The target was a YhcH/YjgK/YiaL family protein from Lactobacillaceae.

Target sequence: MFLTNKNDSTAKFLATIPAFKPVFDLLNRDDLDNFPLGRFDLTNQIFGVAQEFDSLPDDNGRWESHQKNIDIQFVVSGTELIKSTHLDQLIVAEDALKKNDALYYGDFKGNYSRIILRPGDFAIFLPEDAHKPCLQVADSVKVKKIVVKVPYSLVF

Starting minibinder sequence: SLIDEFSKLTFDQGMERFEAILAALDRSGKPIPPELERQLRTVEALMGPPFFEAFDPVKARNQ

Modelled complex:
């Protein structure tokens, strides 16, 4: 799991990975506040979704992981809390791999990292990185987020 | 709330329920109320990409 800002050294290093080049070209645009909501393709193999939602209480969140794709979550506006832990700490409650490249997990009461994303911040979740996204930090706020899916096999 | 309902559904149950809501809105011929649209967009973010394909935000706003 990576947590950085688009202007920071970790992001500059990750941008040297060829599969991530189209992703960083997107994230470095200065017009993302006006980027259209919904699904878009970056390449034949890489797609994204631009989302706008109200951040949620923890009880409405869901623990998930993805097997095919690396999950890149970038905040355009607002503030989002994402919880993250290694998937081996969780028990699969629902297998949606064929329909959504997703495993959903039951409640977790162990240790986790709190990841707070502000405008320009992003996180990268690998298949082992289970995460509980869309959460409020304190109060519900409107969040604009871009999620990009990169096949794991393009990087590893 | 609609968010509370969907957070308790499986992925398949959620897709079925979401498509039923959209079909009912389409049959009504009425514009989507702004509060309902906000909740549906939040459901899309919670449930994942297939929900975005079922709900076209450009069509929902401009029809």
């Amino acid at each position: 799991m990576f947590l950085t800002n688009k202007n920071d050294s970790t992001a500059k290093f990750l941008a040297t990975i060829p599969a991530f080049k189209p992703v960083f070209d997107l994230l470095n645009r200065d017009d993302l506040d006006n980027f259209p909501l919904g699904r878009f393709d970056l390449t034949n193999q890489i797609f994204g979704v631009a989302q706008e939602f109200d951040s949620l209480p923890d009880d409405n969140g869901r623990w998930e992981s993805h097997q095919k794709n690396i999950d890149i979550q970038f905040v355009v506006s607002g503030t989002e809390l994402i919880k993250s832990t290694h998937l081996d700490q969780l028990i699969v409650a629902e297998d949606a791999l064929k329909k959504n490249d997703a495993l959903y997990y039951g409640d977790f009461k162990g240790n986790y990292s709190r990841i707070i994303l502000r405008p320009g911040d992003f996180a990268i979740f690998l298949p082992e990185d289970a995460h509980k996204p869309c959460l409020q930090v304190a109060d519900s706020v409107k969040v604009k987020k871009i999620v990009v899916k990169v096949p794991y096999s393009l990087v590893f | 709330s609609l968010i509370d309902e969907f957070s308790k559904l499986t992925f398949d149950q959620g897709m079925e329920r979401f498509e039923a809501i959209l079909a009912a809105l389409d049959r009504s011929g009425k514009p989507i109320p702004p509060e309902l649209e906000r909740q549906l967009r939040t459901v899309e973010a919670l449930m994942g990409p297939p929900f975005f394909e079922a709900f076209d935000p450009v069509k929902a706003r401009n029809q």

Every structure and every effect on binding described here was computed, not measured.

The first mutant changed binder alanine 45 to tryptophan, and predicted affinity fell sharply. Ala45, in helix 3, had rested against target Phe53, but the mutant could not be placed reliably on the target. The large indole probably did not fit where a methyl group had.

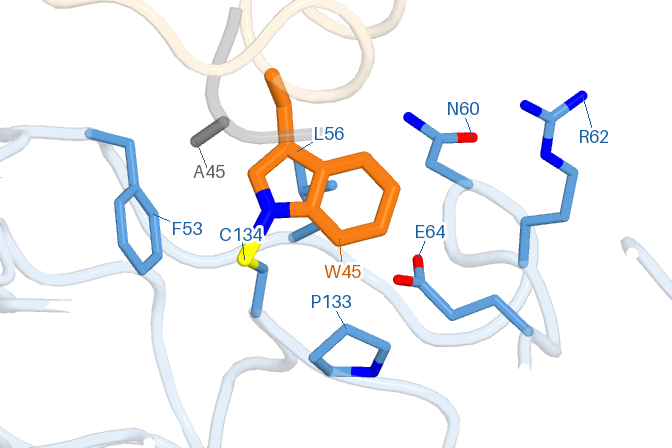
Alanine 45 to tryptophan, with the old side chain in gray, the new one in orange, and target residues including Phe53, Pro133 and Cys134 in blue. These views use one predicted model apiece and draw its polar contacts as dashes; only those that persist from model to model count as bonds in the text.

With aspartate 4 to arginine in helix 1 and proline 50 to leucine in helix 4, the modelled interface became weaker. Binder positions 4 and 7 both lost hydrogen bonds to target Asn60. Leu50 kept proline's contact with target Asn100 and reached Phe47, while binder Pro49 traded that phenylalanine for target Lys149. Either substitution could have been responsible.

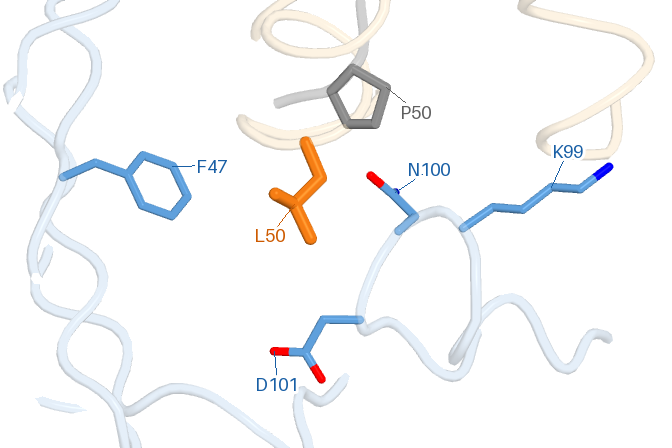
Proline 50 to leucine near target Phe47 and Asn100, with the old binder laid onto the new pose.

The variant combining threonine 10 to isoleucine with arginine 38 to glutamate was predicted to bind far worse. The binder's loop residue Thr10 had touched target Glu94, and Arg38 in helix 3 had formed a salt bridge with target Asp54. No dependable complex emerged, so repulsion between Glu38 and that aspartate was only a plausible cause.

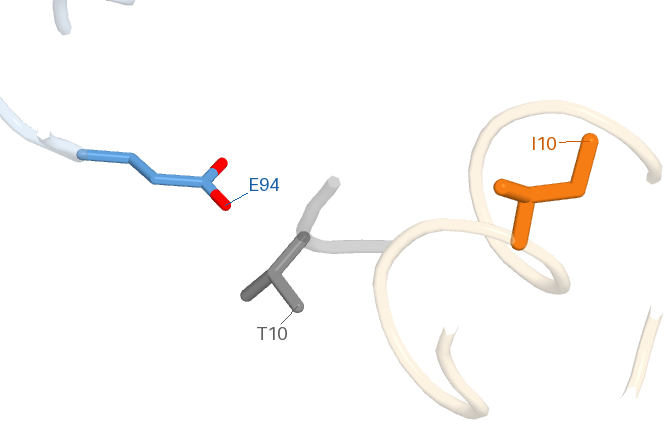
Threonine 10 to isoleucine beside target Glu94, overlaid on the parent's pose.

Honestly, the mutant with phenylalanine 11 to tyrosine and methionine 47 to arginine looked like a large step backward in the prediction. In binder helix 2, Tyr11 kept the backbone hydrogen bond to target Glu94 but lost contact with Ala96 and Tyr104. In helix 3, Arg47 put a positive charge beside target Arg62, where methionine had packed, and lost the backbone bond to Tyr104. Repulsion and poorer packing may both have contributed.

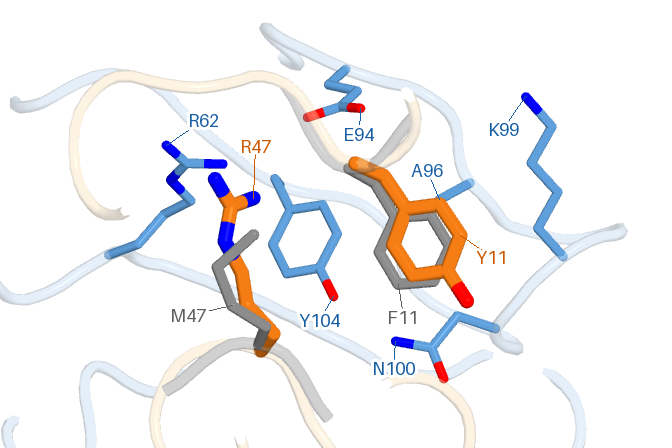
Phenylalanine 11 to tyrosine and methionine 47 to arginine, with target Arg62, Glu94, Ala96 and Tyr104.

Predicted affinity after serine 7 to glycine and arginine 38 to glutamine was greatly reduced, and the binder's placement became uncertain. The pair removed the hydroxyl that bonded to target Asn60 and the charge that paired with target Asp54. Glycine may also have loosened helix 1.

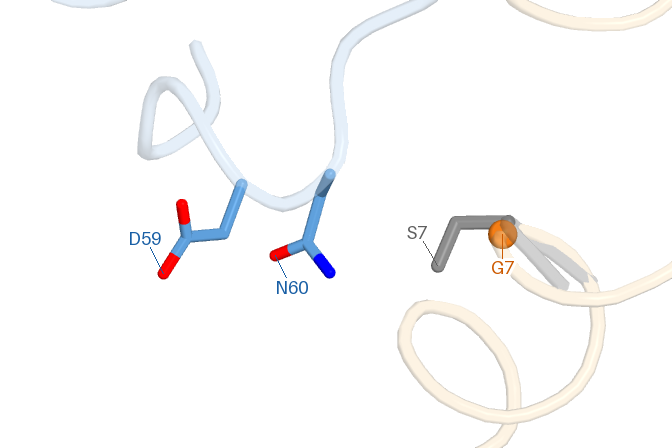
Serine 7 to glycine near target Asp59 and Asn60, overlaid on the parent's pose.

Under leucine 46 to glutamate, the computed interface became much weaker, with no trustworthy arrangement of the two proteins. Leu46, in binder helix 3, had lain against target Arg62. An acid might seem a natural partner for arginine, but this spot apparently favored nonpolar packing.

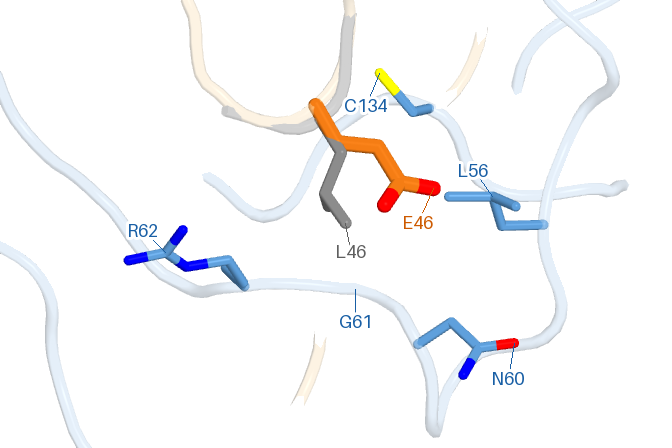
Leucine 46 to glutamate near target Leu56 and Arg62, overlaid on the parent's pose.

The glutamate 53 to tyrosine variant was expected to bind worse. Glu53, in binder helix 4, had formed a salt bridge with target Arg39. Tyrosine lay against that arginine and hydrogen-bonded to it, which seemingly did not repay the loss of the charge pair.

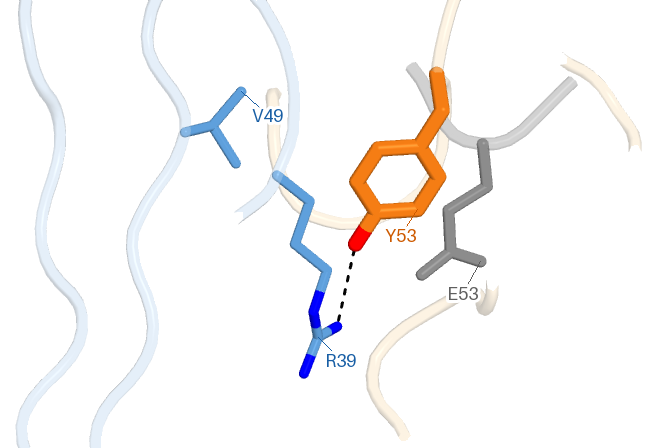
Glutamate 53 to tyrosine, with target Arg39 and Val49.

The threonine 42 to phenylalanine mutant looked like a major setback for predicted binding. Thr42, in binder helix 3, had nestled against target Phe53 and Leu56 while hydrogen-bonding to the backbone of Asp54. Phenylalanine gave no credible complex, probably because its ring was too bulky and could not supply that bond.

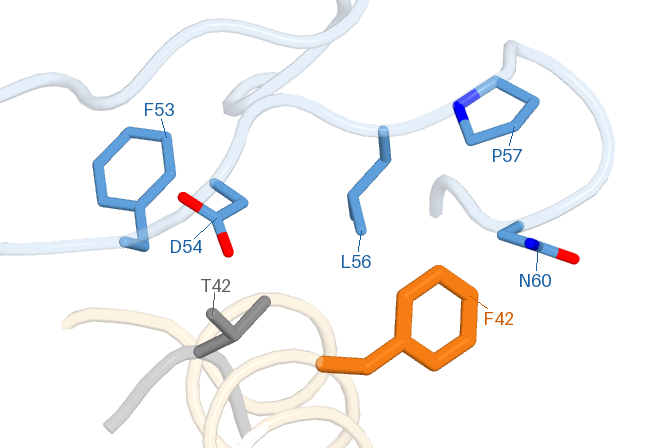
Threonine 42 to phenylalanine, with target Phe53, Asp54 and Leu56.

Computed affinity after leucine 46 to glutamate together with methionine 47 to leucine dropped steeply. Both original side chains had leaned on target Arg62, and the mutant found no reliable placement. Since Glu46 had been very damaging alone, this said little about Leu47.

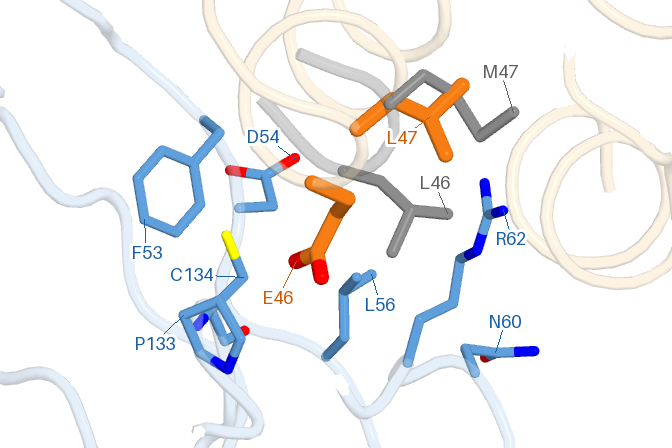
Leucine 46 to glutamate and methionine 47 to leucine near target Leu56 and Arg62, overlaid on the parent's pose.

With arginine 38 to valine and glutamate 53 to methionine, the predicted interface became far weaker. The substitutions removed the charges behind the salt bridges to target Asp54 and Arg39. That loss may explain why the binding geometry was left unresolved.

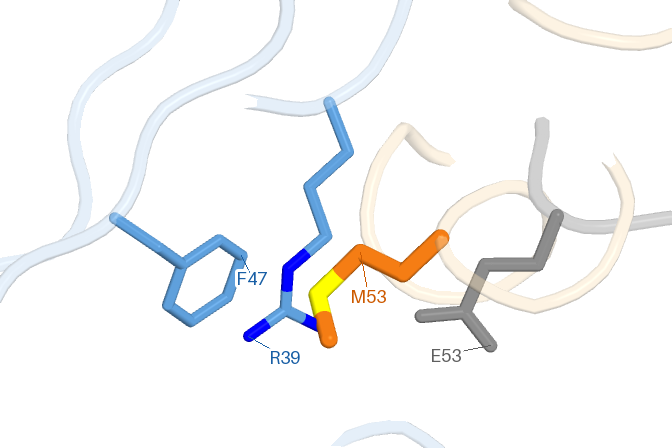
Glutamate 53 to methionine near target Arg39 and Phe47, overlaid on the parent's pose.

The variant carrying phenylalanine 11 to tyrosine and methionine 47 to tyrosine was predicted to bind worse. Binder Tyr11 again lost target Ala96. Tyr47 only grazed target Arg62, Asn100 and Tyr104, without methionine's backbone hydrogen bonds, and binder Leu46 came away from Arg62. A rigid ring may have fitted here less well than a flexible chain.

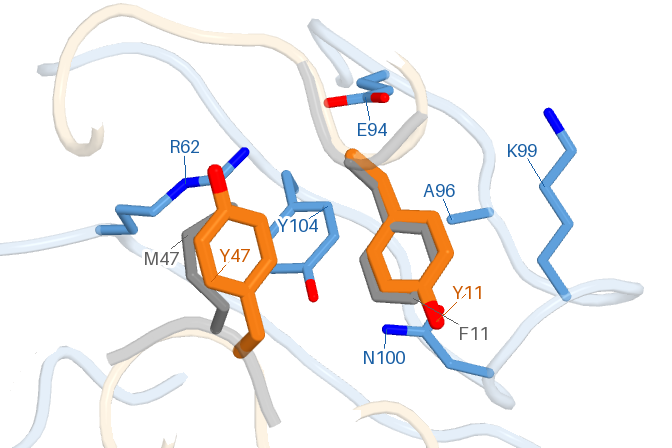
Phenylalanine 11 and methionine 47 each to tyrosine, with target Arg62, Ala96, Asn100 and Tyr104.

The mutant with aspartate 4 to methionine and proline 57 to alanine looked like an improvement in predicted binding. The contacts did not explain it: Met4 merely brushed target Asn60, binder positions 4 and 7 lost their hydrogen bonds to it, and position 57 had no lasting target contact before or after. Removing proline might have steadied helix 4, but neither substitution was tested alone. Both entered the parent sequence.

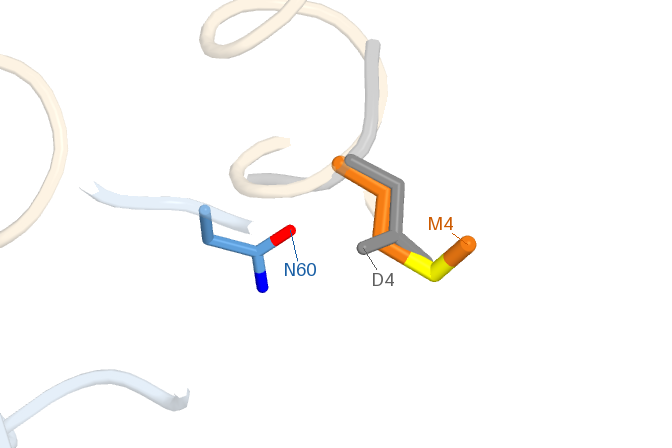
Aspartate 4 to methionine beside target Asn60.

Modelled affinity after alanine 45 to phenylalanine and proline 50 to isoleucine was far below that of the new parent sequence. Binder Phe45 kept target Phe53 and added Gln51, Pro133, Cys134 and Lys145. However, Ile50 scarcely reached target Asn100, and binder Arg41 and Leu46 lost target Leu37 and Arg62, respectively. The ring may have gained its contacts by displacing the rest of helix 3.

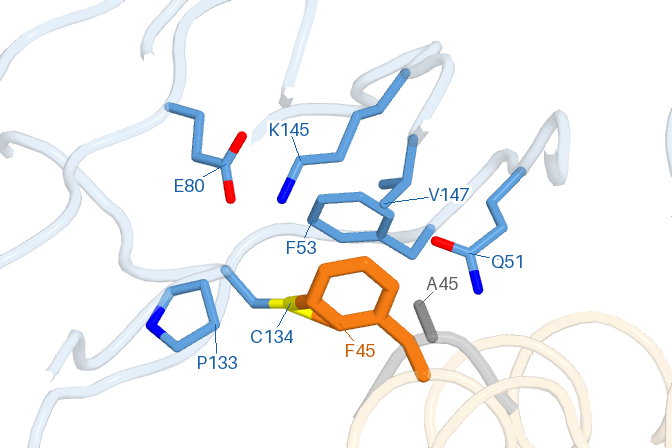
Alanine 45 to phenylalanine, with target Gln51, Phe53, Pro133, Cys134 and Lys145.

Under phenylalanine 52 to histidine, the computed interface became stronger. In binder helix 4, histidine preserved the packing against target Val49 and Gln51 and added a hydrogen bond to Gln51. Binder Asp56 also gained a bond to the backbone of target Arg39. A polar ring seemed to suit this partly polar surface, and His52 joined the parent sequence.

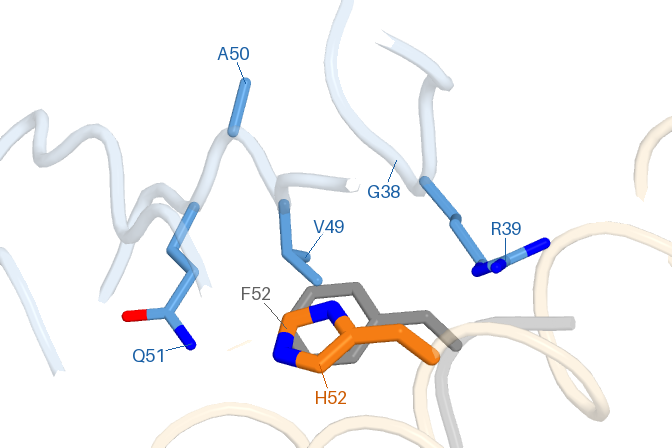
Phenylalanine 52 to histidine, with target Arg39, Val49 and Gln51.

The variant with phenylalanine 11 to glutamine and arginine 38 to lysine was expected to bind much worse. Binder Gln11 hydrogen-bonded to target Tyr104 but gave up the ring's packing against Ala96, Lys99 and Asn100. Binder Lys38 retained the salt bridge to target Asp54, making the lost ring the likelier, though unproven, cause.

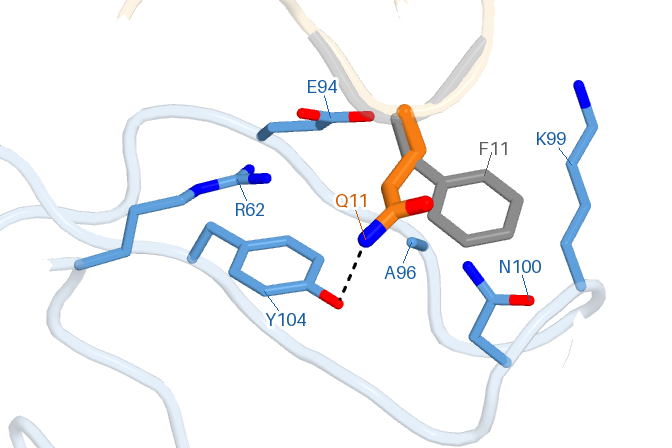
Phenylalanine 11 to glutamine, with target Ala96, Lys99, Asn100 and Tyr104.

Frankly, the mutant with methionine 47 to tryptophan and aspartate 56 to tryptophan looked like a large predicted loss. Trp47 still touched target Arg62 but lacked the backbone bond to Tyr104, while Trp56 exchanged the bond to target Arg39 for packing against Leu37 and Gly38. Binder Thr10, Arg41 and Leu46 lost their earlier partners. Despite a new salt bridge from Arg41 to target Glu52, the added bulk appeared to unsettle the fit.

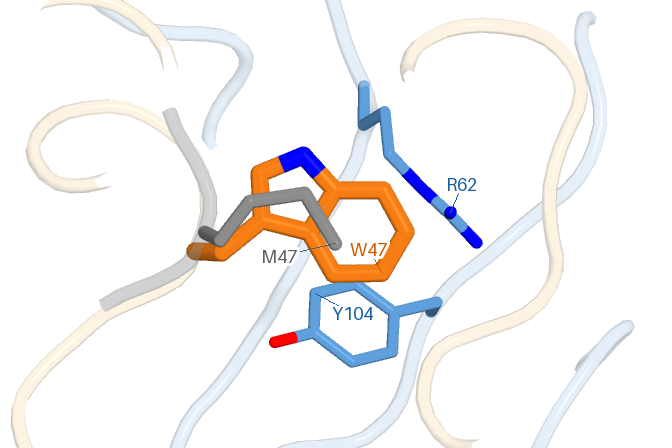
Methionine 47 to tryptophan, with target Arg62 and Tyr104.

Predicted affinity after threonine 42 to lysine was sharply reduced, and no convincing complex formed. Although target Asp54 offered an opposite charge, lysine was probably too long to reproduce threonine's backbone bond and close fit against target Phe53 and Leu56.

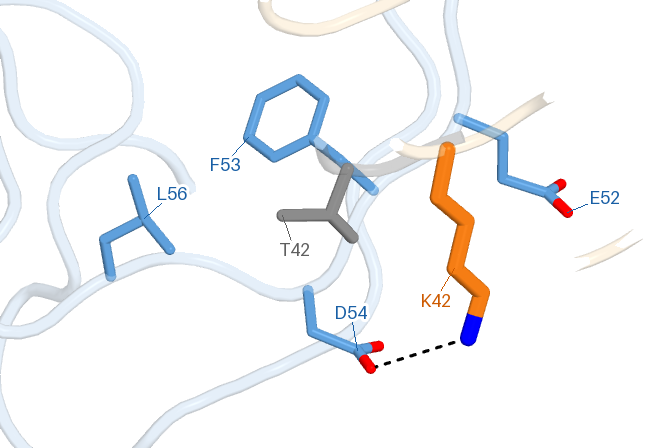
Threonine 42 to lysine, with target Phe53, Asp54 and Leu56.

With histidine 52 to glutamate and glutamate 53 to aspartate, the modelled interface became weaker. Binder Glu52 still touched target Val49 but lost both packing and hydrogen bonding with Gln51. The shorter Asp53 kept the salt bridge to target Arg39 without packing against it, suggesting that charge pairing alone did not satisfy this patch.

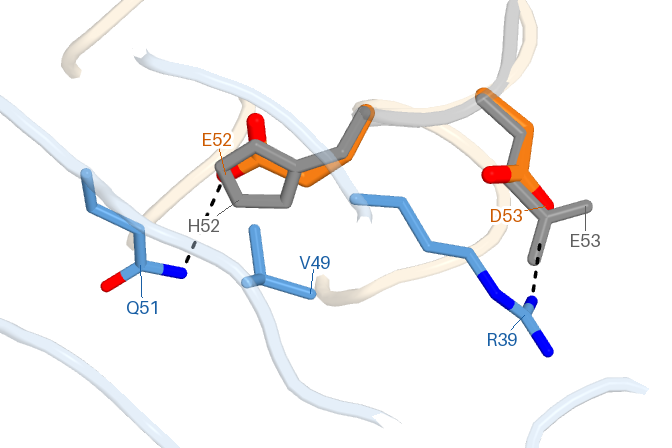
Histidine 52 to glutamate and glutamate 53 to aspartate, with target Arg39, Val49 and Gln51.

The variant with threonine 42 to asparagine and valine 58 to phenylalanine was predicted to bind better. Binder Asn42 gave up target Leu56 but kept Phe53 and the bond to the Asp54 backbone, adding a hydrogen bond to that aspartate's side chain. Binder Asp56 gained contact with target Gly38, while Met47 lost its backbone bond to target Tyr104. Position 58, in helix 4, made no persistent target contact either way, so asparagine offered the more visible explanation, although it was not isolated. Both substitutions were kept.

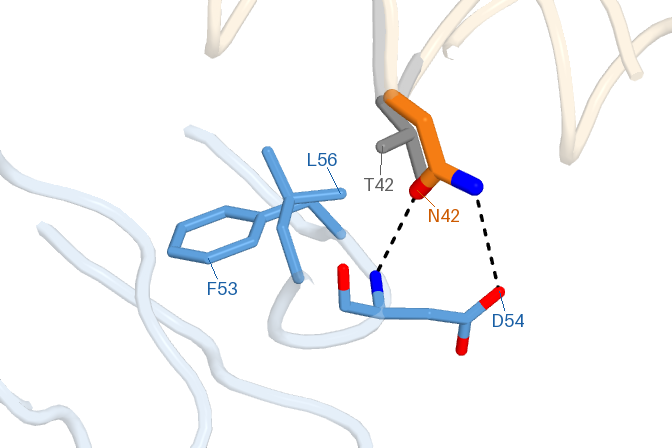
Threonine 42 to asparagine, with target Phe53, Asp54 and Leu56.

That mutant was the best design overall. It carried Met4, Asn42, His52, Ala57 and Phe58, had a confidently modelled interface, and was predicted to bind far better than the starting minibinder.

Final sequence: SLIMEFSKLTFDQGMERFEAILAALDRSGKPIPPELERQLRNVEALMGPPFHEAFDAFKARNQ

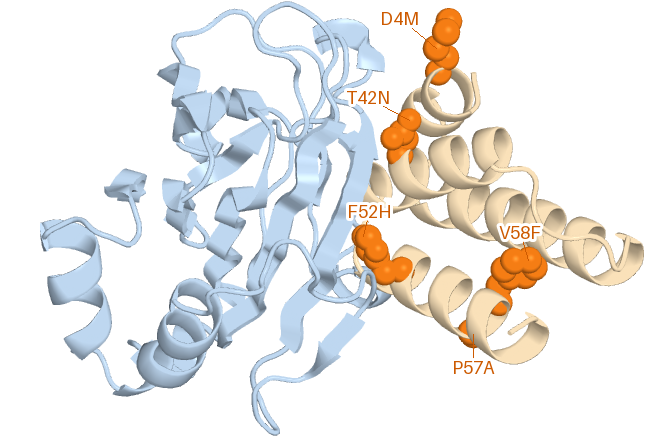
The final complex, with the target in pale blue, the binder in pale orange, and side chains that differ from the start as orange spheres.

Taken together, the predictions favored a closely fitting helix 3. That meant a compact hydrogen-bonding side chain at binder position 42 for target Asp54, a small one at 45 against target Phe53, and leucine and methionine at 46 and 47 against target Arg62. In helix 2, they favored phenylalanine at 11 against target Ala96, Lys99 and Asn100, although positions 11 and 47 were only changed alongside others. In helix 4, they favored a polar ring at 52 for target Val49 and Gln51, and glutamate at 53 for target Arg39. Hydrogen bonds from helix 1 to target Asn60 appeared dispensable.

The predictions disfavored bulky or long side chains at binder positions 42 and 45, an acid at 46, and loss of the charge at 53. Combinations that put arginine or a large ring at 47, or replaced Arg38, also fared poorly. Added hydrogen bonds accompanied predicted gains when most of the surrounding packing survived, whereas new contacts that displaced established ones generally did not.